Client: The target is a glyoxalase-like domain protein from Symmachiella, with this sequence: MSFAANIQQVAPVIAVANVKDAIDWYQRALGFKAGFINRDAADETGESWNYALLDNNSAQLHLAKIVSGDATLSSPCNCYLFVENIHALHEQLLAMQADVTPLQAMPWGNQECWLHDPYGNRLVLSAEE

The starting minibinder is: GIRLRNTIIFYDVTAEIYVDKEKKEGFVILQAGEKEPVELDLLDPEVAEKVADYMEREAGKEDKFARHNIKQIVEDARRELSQ

Backbone model:
Amino acid sequence: MSFAANIQQVAPVIAVANVKDAIDWYQRALGFKAGFINRDAADETGESWNYALLDNNSAQLHLAKIVSGDATLSSPCNCYLFVENIHALHEQLLAMQADVTPLQAMPWGNQECWLHDPYGNRLVLSAEE
Amino acid sequence: GIRLRNTIIFYDVTAEIYVDKEKKEGFVILQAGEKEPVELDLLDPEVAEKVADYMEREAGKEDKFARHNIKQIVEDARRELSQ
């Protein structure tokens, strides 16, 4: 008999200084789209945007605004993302001048690179060759 | 006076929550594309379910996490007006 509970999905919660700007960055860098946004007040600058849920195909991630005293979001996120078309994605990331390392062939057969968002979070991008 | 408390965006559907703490009144304005806006009474005990149902139906999307948060935000606003 297997474990009594099954994990259905994993969606990292990524701490960001500005949710509106982060939505734009994640869309440009990784093709995510925001499907849910909560704004606490009418704020065109994005400073009061509280939370967003982003989707790319079946992958989800959440953006949560860093606020003073929120210990649950005090640490940078590190995520390992399995992606398609990593060479094309890497070229696009270079073209937008993202903080991304060169692609590296790993001993287990994948190509990988490390992408940093503007908020100190690291995204390891990985694809089978 | 009346002030905007929250704006919730679910894909292309919006819900704006307005409150008047002095009069203990409020309403939610729902907008989907070019359709006529729908106004719901924030004091309706069913308002959170109605907002969530509207937003999921009009967006053509279902998301249990988003639905929960939509309902929680609306319920919080309603409870603030009740005490």
């Amino acid at each position: 008999m297997s474990f009594a509970a099954n994990i259905q999905q994993v969606a990292p919660v990524i701490a960001v200084a500005n949710v509106k700007d982060a939505i734009d960055w994640y869309q440009r860098a990784l093709g995510f789209k925001a499907g849910f946004i909560n704004r606490d007040a009418a704020d065109e600058t994005g400073e009061s945007w509280n939370y967003a849920l982003l989707d790319n195909n079946s992958a989800q991630l959440h953006l949560a605004k860093i606020v003073s005293g929120d210990a649950t979001l005090s640490s940078p996120c590190n995520c390992y993302l399995f992606v398609e078309n990593i060479h094309a994605l890497h070229e696009q990331l270079l073209a937008m001048q993202a903080d991304v390392t060169p692609l590296q062939a790993m001993p287990w057969g994948n190509q990988e690179c490390w992408l940093h968002d503007p908020y100190g979070n690291r995204l390891v991008l990985s694809a089978e060759e | 006076g009346i002030r905007l408390r929250n704006t919730i965006i679910f894909y292309d559907v919006t819900a704006e929550i307005y409150v008047d703490k002095e009069k203990k009144e409020g309403f939610v304005i729902l907008q989907a594309g070019e359709k006529e806006p729908v106004e719901l009474d924030l004091l309706d005990p069913e308002v959170a379910e109605k907002v969530a149902d509207y937003m999921e139906r009009e967006a053509g999307k279902e998301d249990k996490f988003a639905r929960h948060n939509i309902k929680q935000i609306v319920e919080d606003a309603r409870r603030e007006l009740s005490q």

Consultant: All structures and outcomes here are computed predictions, with no assay behind them.

Client: Is predicted binding preserved in the T7A variant? Binder T7 is in the first strand, with no assignable contacts because the starting design has no reliable placement on the target.

Consultant: Yes, it is essentially preserved in the prediction. The placement stays uncertain with alanine, and the starting design remains the incumbent, the best so far and the basis for the next variant.

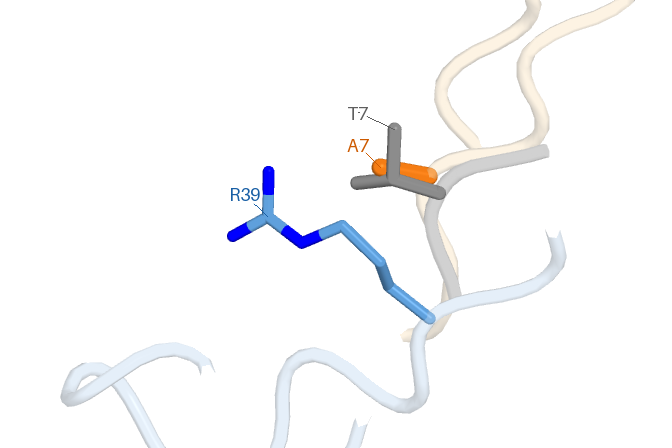
T7A is shown near target R39, with the old side chain gray, the new one orange and target residues blue. Dashes in these pictures mark polar contacts in a single prediction; the description keeps to bonds found in a majority of the models.

Client: How would predicted binding shift with R5F+F65H, in the first strand and second helix? Neither old residue has a defined partner.

Consultant: It would likely weaken. The complex is still unresolved, so contacts offer no explanation, and neither swap can be blamed alone.

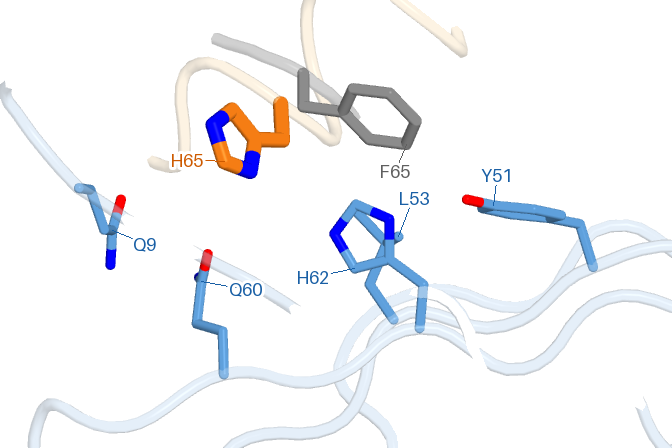
F65H is shown with target Q9, Y51, L53, Q60 and H62.

Client: If the binder carried L4R, at another first-strand position without assignable contacts, would modelled binding get stronger?

Consultant: No, it is expected to stay about the same. Trading a hydrophobic side chain for a charged one leaves the docking unsettled.

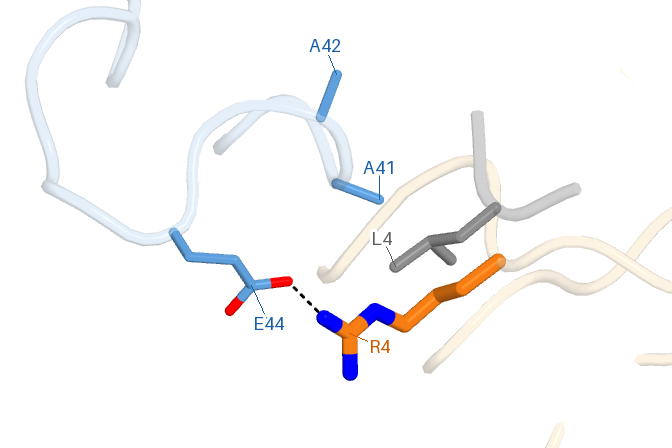
L4R is shown with target A41, A42 and E44.

Client: Tell me whether L4M+R5S, on that same unplaced strand, raises, lowers or preserves predicted binding.

Consultant: It preserves predicted binding, again without a dependable arrangement of the chains. The starting design stays.

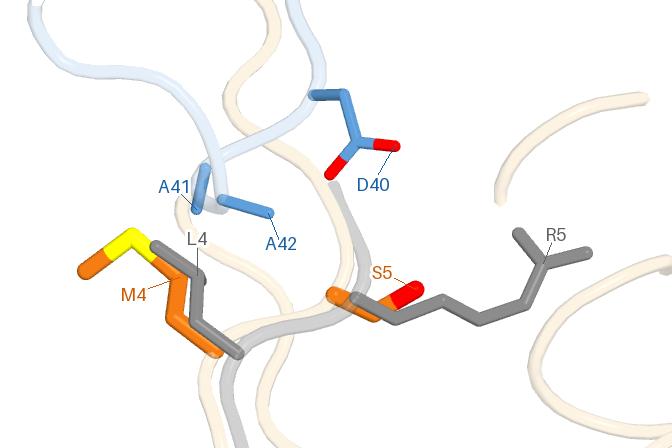
L4M+R5S is shown with target D40, A41 and A42.

Client: Is predicted binding preserved with N69L? Binder N69 is in the second helix, also without a defined partner.

Consultant: Preserved and greatly improved, by prediction. The binder now docks convincingly, with L69 against target F36 and Y51. Leucine probably suits these aromatic rings because it can be buried without leaving a polar amide short of hydrogen bonds. This variant becomes the incumbent.

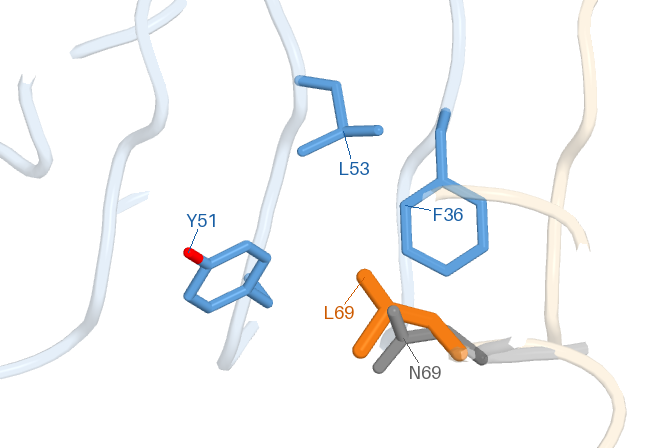
N69L is shown with target F36, Y51 and L53.

Client: How would modelled binding shift with D63T+F65N? Binder D63, in a loop, hydrogen-bonds to target Q60, while binder F65 rests against target Y51, L53 and H62.

Consultant: It would likely weaken. T63 has no lasting contact, and N65 touches and hydrogen-bonds to target Q60. Binder I9 gains contact with target R39, but binder R5 loses its backbone bond to target A41. Losing the aromatic packing plausibly hurts, though the swaps are not separated.

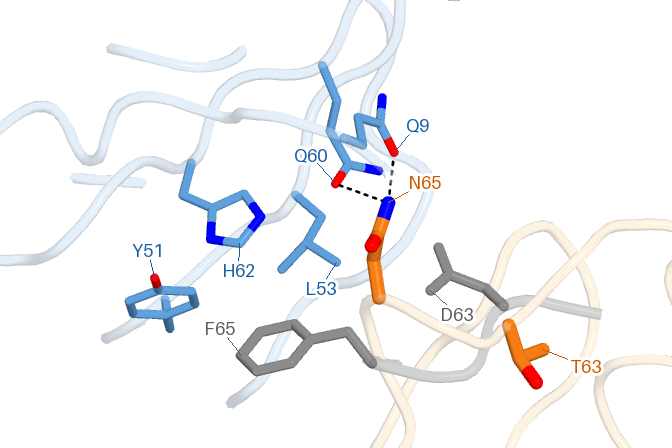
D63T+F65N is shown with target Q9, Y51, L53, Q60 and H62.

Client: If the binder carried N6M, would predicted binding get stronger? N6, in the first strand, hydrogen-bonds to target N38.

Consultant: No, it is predicted to weaken instead. Methionine lies against target R39 and D40, but that contact apparently fails to repay the loss of the amide's hydrogen bond. N6 stays.

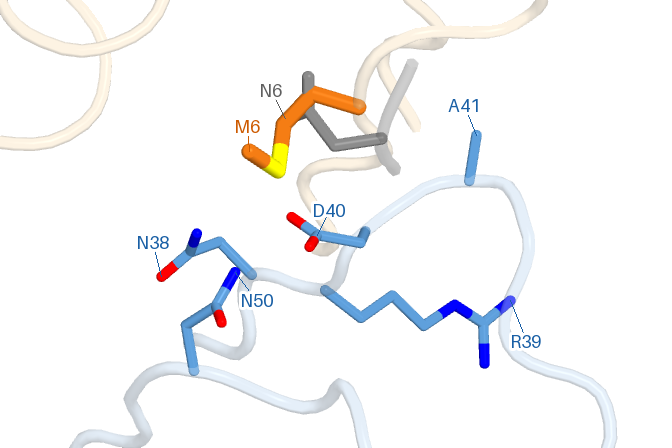
N6M is shown with target N38, R39, D40, A41 and N50.

Client: Does F10T raise, lower or preserve computed binding? Binder F10, in the first strand, leans on target F36.

Consultant: It lowers computed binding sharply, and the binder no longer has a trustworthy placement. A small polar threonine probably cannot replace the ring against target F36.

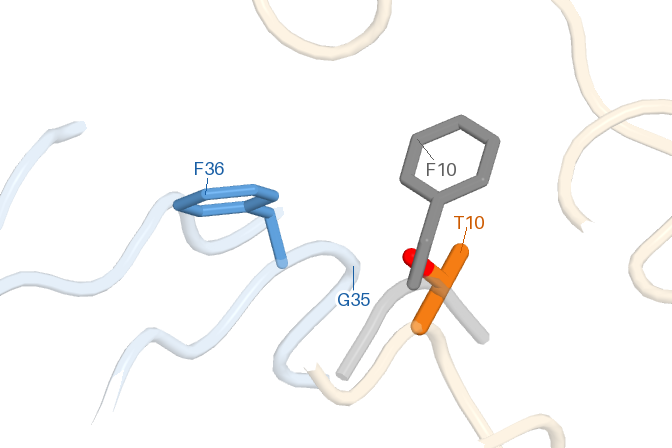
F10T is shown with target G35 and F36.

Client: Is predicted binding preserved in the R5Y variant? Binder R5 shares a backbone hydrogen bond with target A41.

Consultant: No, it is greatly reduced in the prediction. Y5 only grazes target D40, and the backbone bond is gone. Since that bond does not use the side chain, the ring may act indirectly, by shifting how this end of the strand sits.

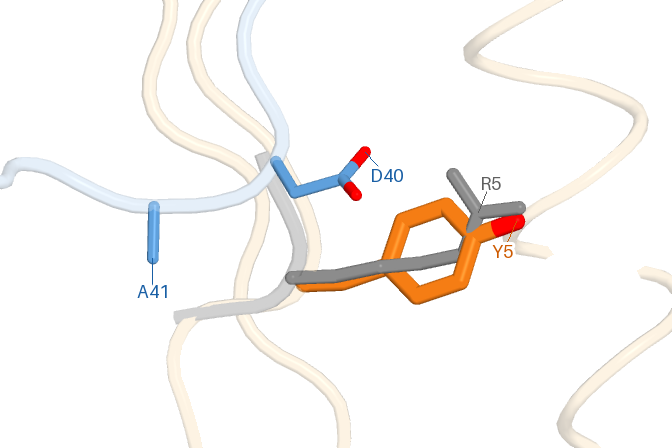
R5Y is shown with target D40 and A41.

Client: How would modelled binding shift with L69V? The incumbent's leucine contacts target F36 and Y51.

Consultant: It would likely weaken a great deal. Valine keeps target F36 but loses Y51. Hydrophobicity alone seems insufficient: leucine reaches farther and also suits a helix better. L69 stays.

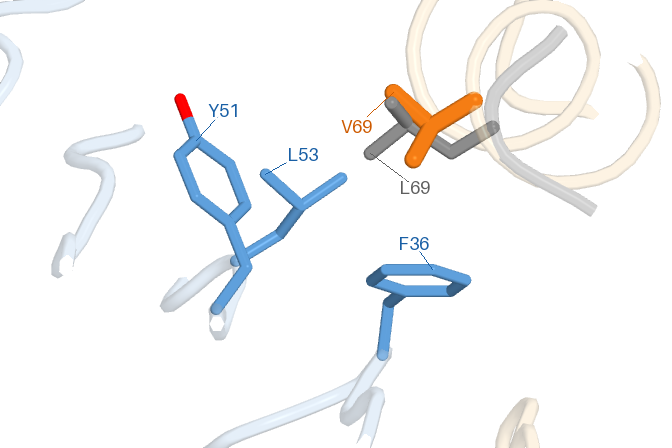
L69V is shown with target F36, Y51 and L53.

Client: If the binder carried K64R+E75M, would predicted binding get stronger? Both old residues are in the second helix, and neither consistently touches the target.

Consultant: Yes, it is expected to get stronger. R64 meets target Q8, while M75 has no stable partner. Binder F65 gives up target L53 and gains Q9, V10 and A11. Arginine's broad guanidinium group may help seat the helix on this loop, but neither swap is isolated. Both enter the incumbent.

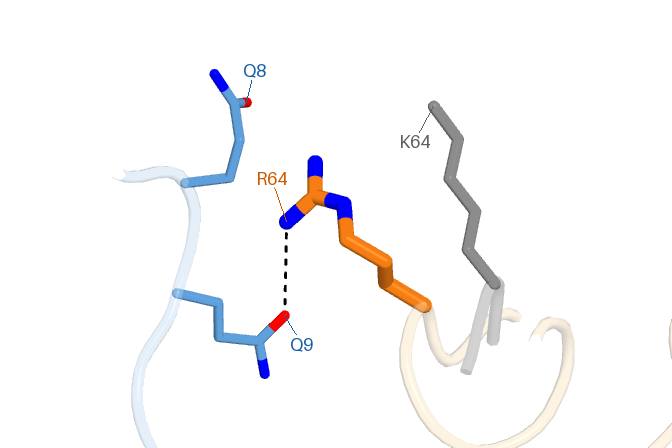
K64R is shown with target Q8 and Q9.

Client: Tell me whether I8L+I9V, in the first strand, raises, lowers or preserves predicted binding. Binder I8 touches target F36, while I9 touches target I37 and R39 and forms a backbone hydrogen bond with I37.

Consultant: It preserves predicted binding. L8 contacts target F36 and N38, V9 retains only the backbone bond, and binder T7 picks up packing against target R39. The gains and losses may cancel, and the incumbent is unchanged.

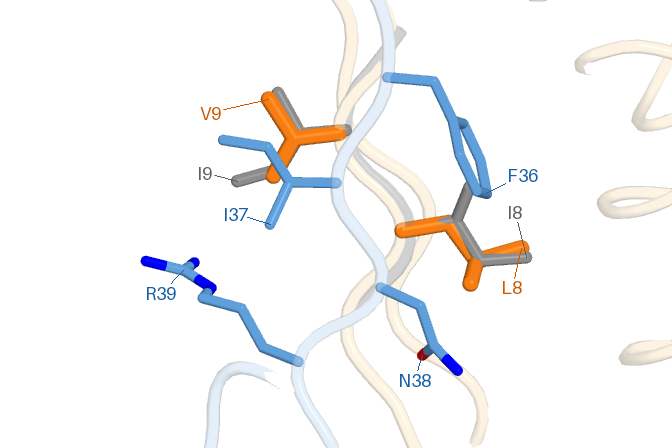
I8L+I9V is shown with target F36, I37, N38 and R39.

Client: Is modelled binding preserved with I9K, which replaces that same isoleucine beside target I37 and R39?

Consultant: Yes, it is essentially preserved in the model. Like valine, lysine loses the side-chain packing but keeps the backbone bond to target I37, suggesting that the backbone matters most here. The incumbent keeps I9.

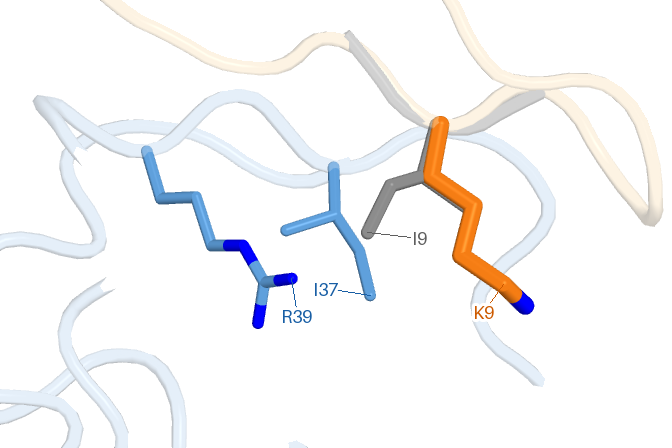
I9K is shown with target I37 and R39.

Client: How would predicted binding shift with R5Q+D63Y? Binder R5 has its backbone bond to target A41, and D63 hydrogen-bonds to target Q60 while lying near the similarly charged target D55.

Consultant: It would likely weaken severely. Q5 keeps the backbone bond, and Y63 lies against target L53 and Q60 without the hydrogen bond. Binder R64 loses target Q8, while F65 returns to target L53 and loses Q9 and V10. The bulky tyrosine may displace the helix, outweighing any relief of charge repulsion, although R5Q could also contribute.

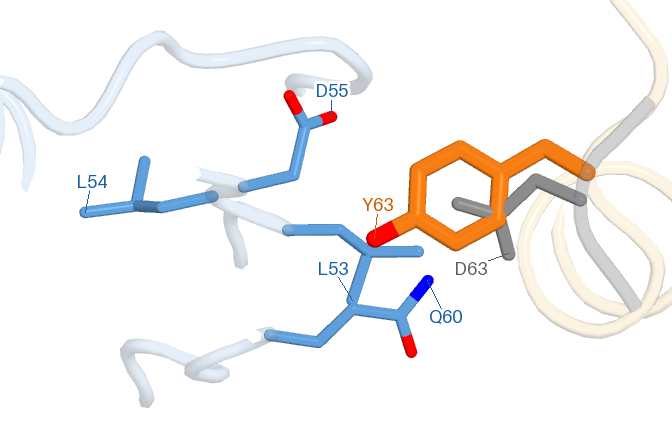
D63Y is shown with target L53, L54, D55 and Q60.

Client: If the binder carried K21E, would computed binding get stronger? K21 sits in a loop without any persistent target contact.

Consultant: Yes, it is predicted to get stronger. E21 has no lasting contact either, so the interface does not explain the gain from this charge reversal. The swap joins the incumbent.

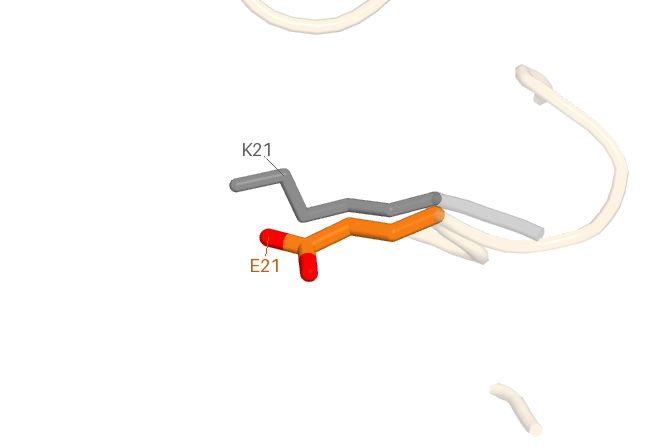
K21E is shown with no target residue close enough to be drawn.

Client: On this incumbent, does F10T raise, lower or preserve predicted binding? Binder F10 still rests on target F36.

Consultant: It lowers predicted binding. T10 merely brushes target G35 and F36. Neighbouring binder Y11 loses its backbone bond to target G35 and its hydrogen bond to target D55, which gains a salt bridge with binder K61. The penalty is milder than before, but both results suggest that the ring anchors this end of the strand. F10 stays.

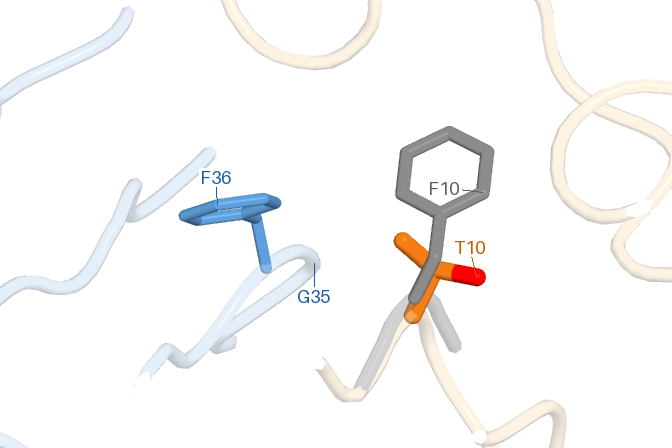
F10T is shown with target G35 and F36.

Client: Which design is best overall?

Consultant: The one carrying K21E+K64R+N69L+E75M, which has a confidently modelled interface and far better predicted binding than the start. Its sequence is: GIRLRNTIIFYDVTAEIYVDEEKKEGFVILQAGEKEPVELDLLDPEVAEKVADYMEREAGKEDRFARHLIKQIVMDARRELSQ

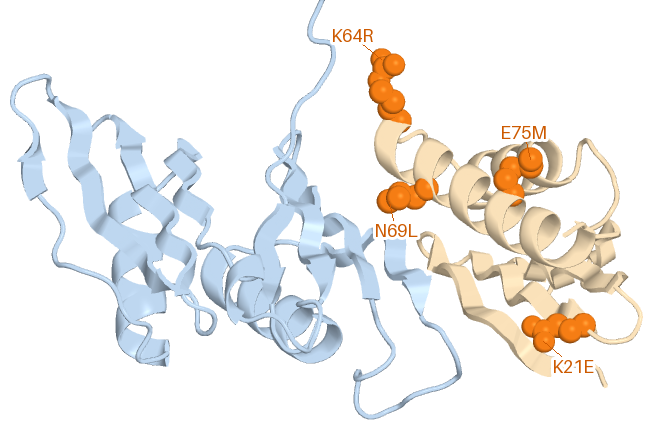
The whole final complex is shown with the target pale blue, the binder pale orange and side chains that differ from the start as orange spheres.

Client: What does this target want from a binder?

Consultant: The predictions favor a strand paired with the target's strand, beside a helix covering its aromatic patch. The backbones of binder T7, I9 and Y11 bond to target R39, I37 and G35 respectively, and position 9 tolerates valine or lysine. Binder I8, F10, A66, L69 and I70 gather around target F36. The clearest preferences are an aromatic ring at 10 and leucine at 69, which also reaches target Y51 and L53 in the final design.

Around that core, they favor an amide at binder position 6 for target N38. With less certainty, since those swaps come in pairs, they favor binder D63 for target Q60, R64 for target Q8, and F65 for target Q9, V10, A11 and H62. Glutamate at binder position 21 is favored for unclear reasons. They argue against shrinking binder F10 or L69, trading the hydrogen bonds at 6 or 63 for bulk, putting an aromatic ring at 5, or making 65 polar.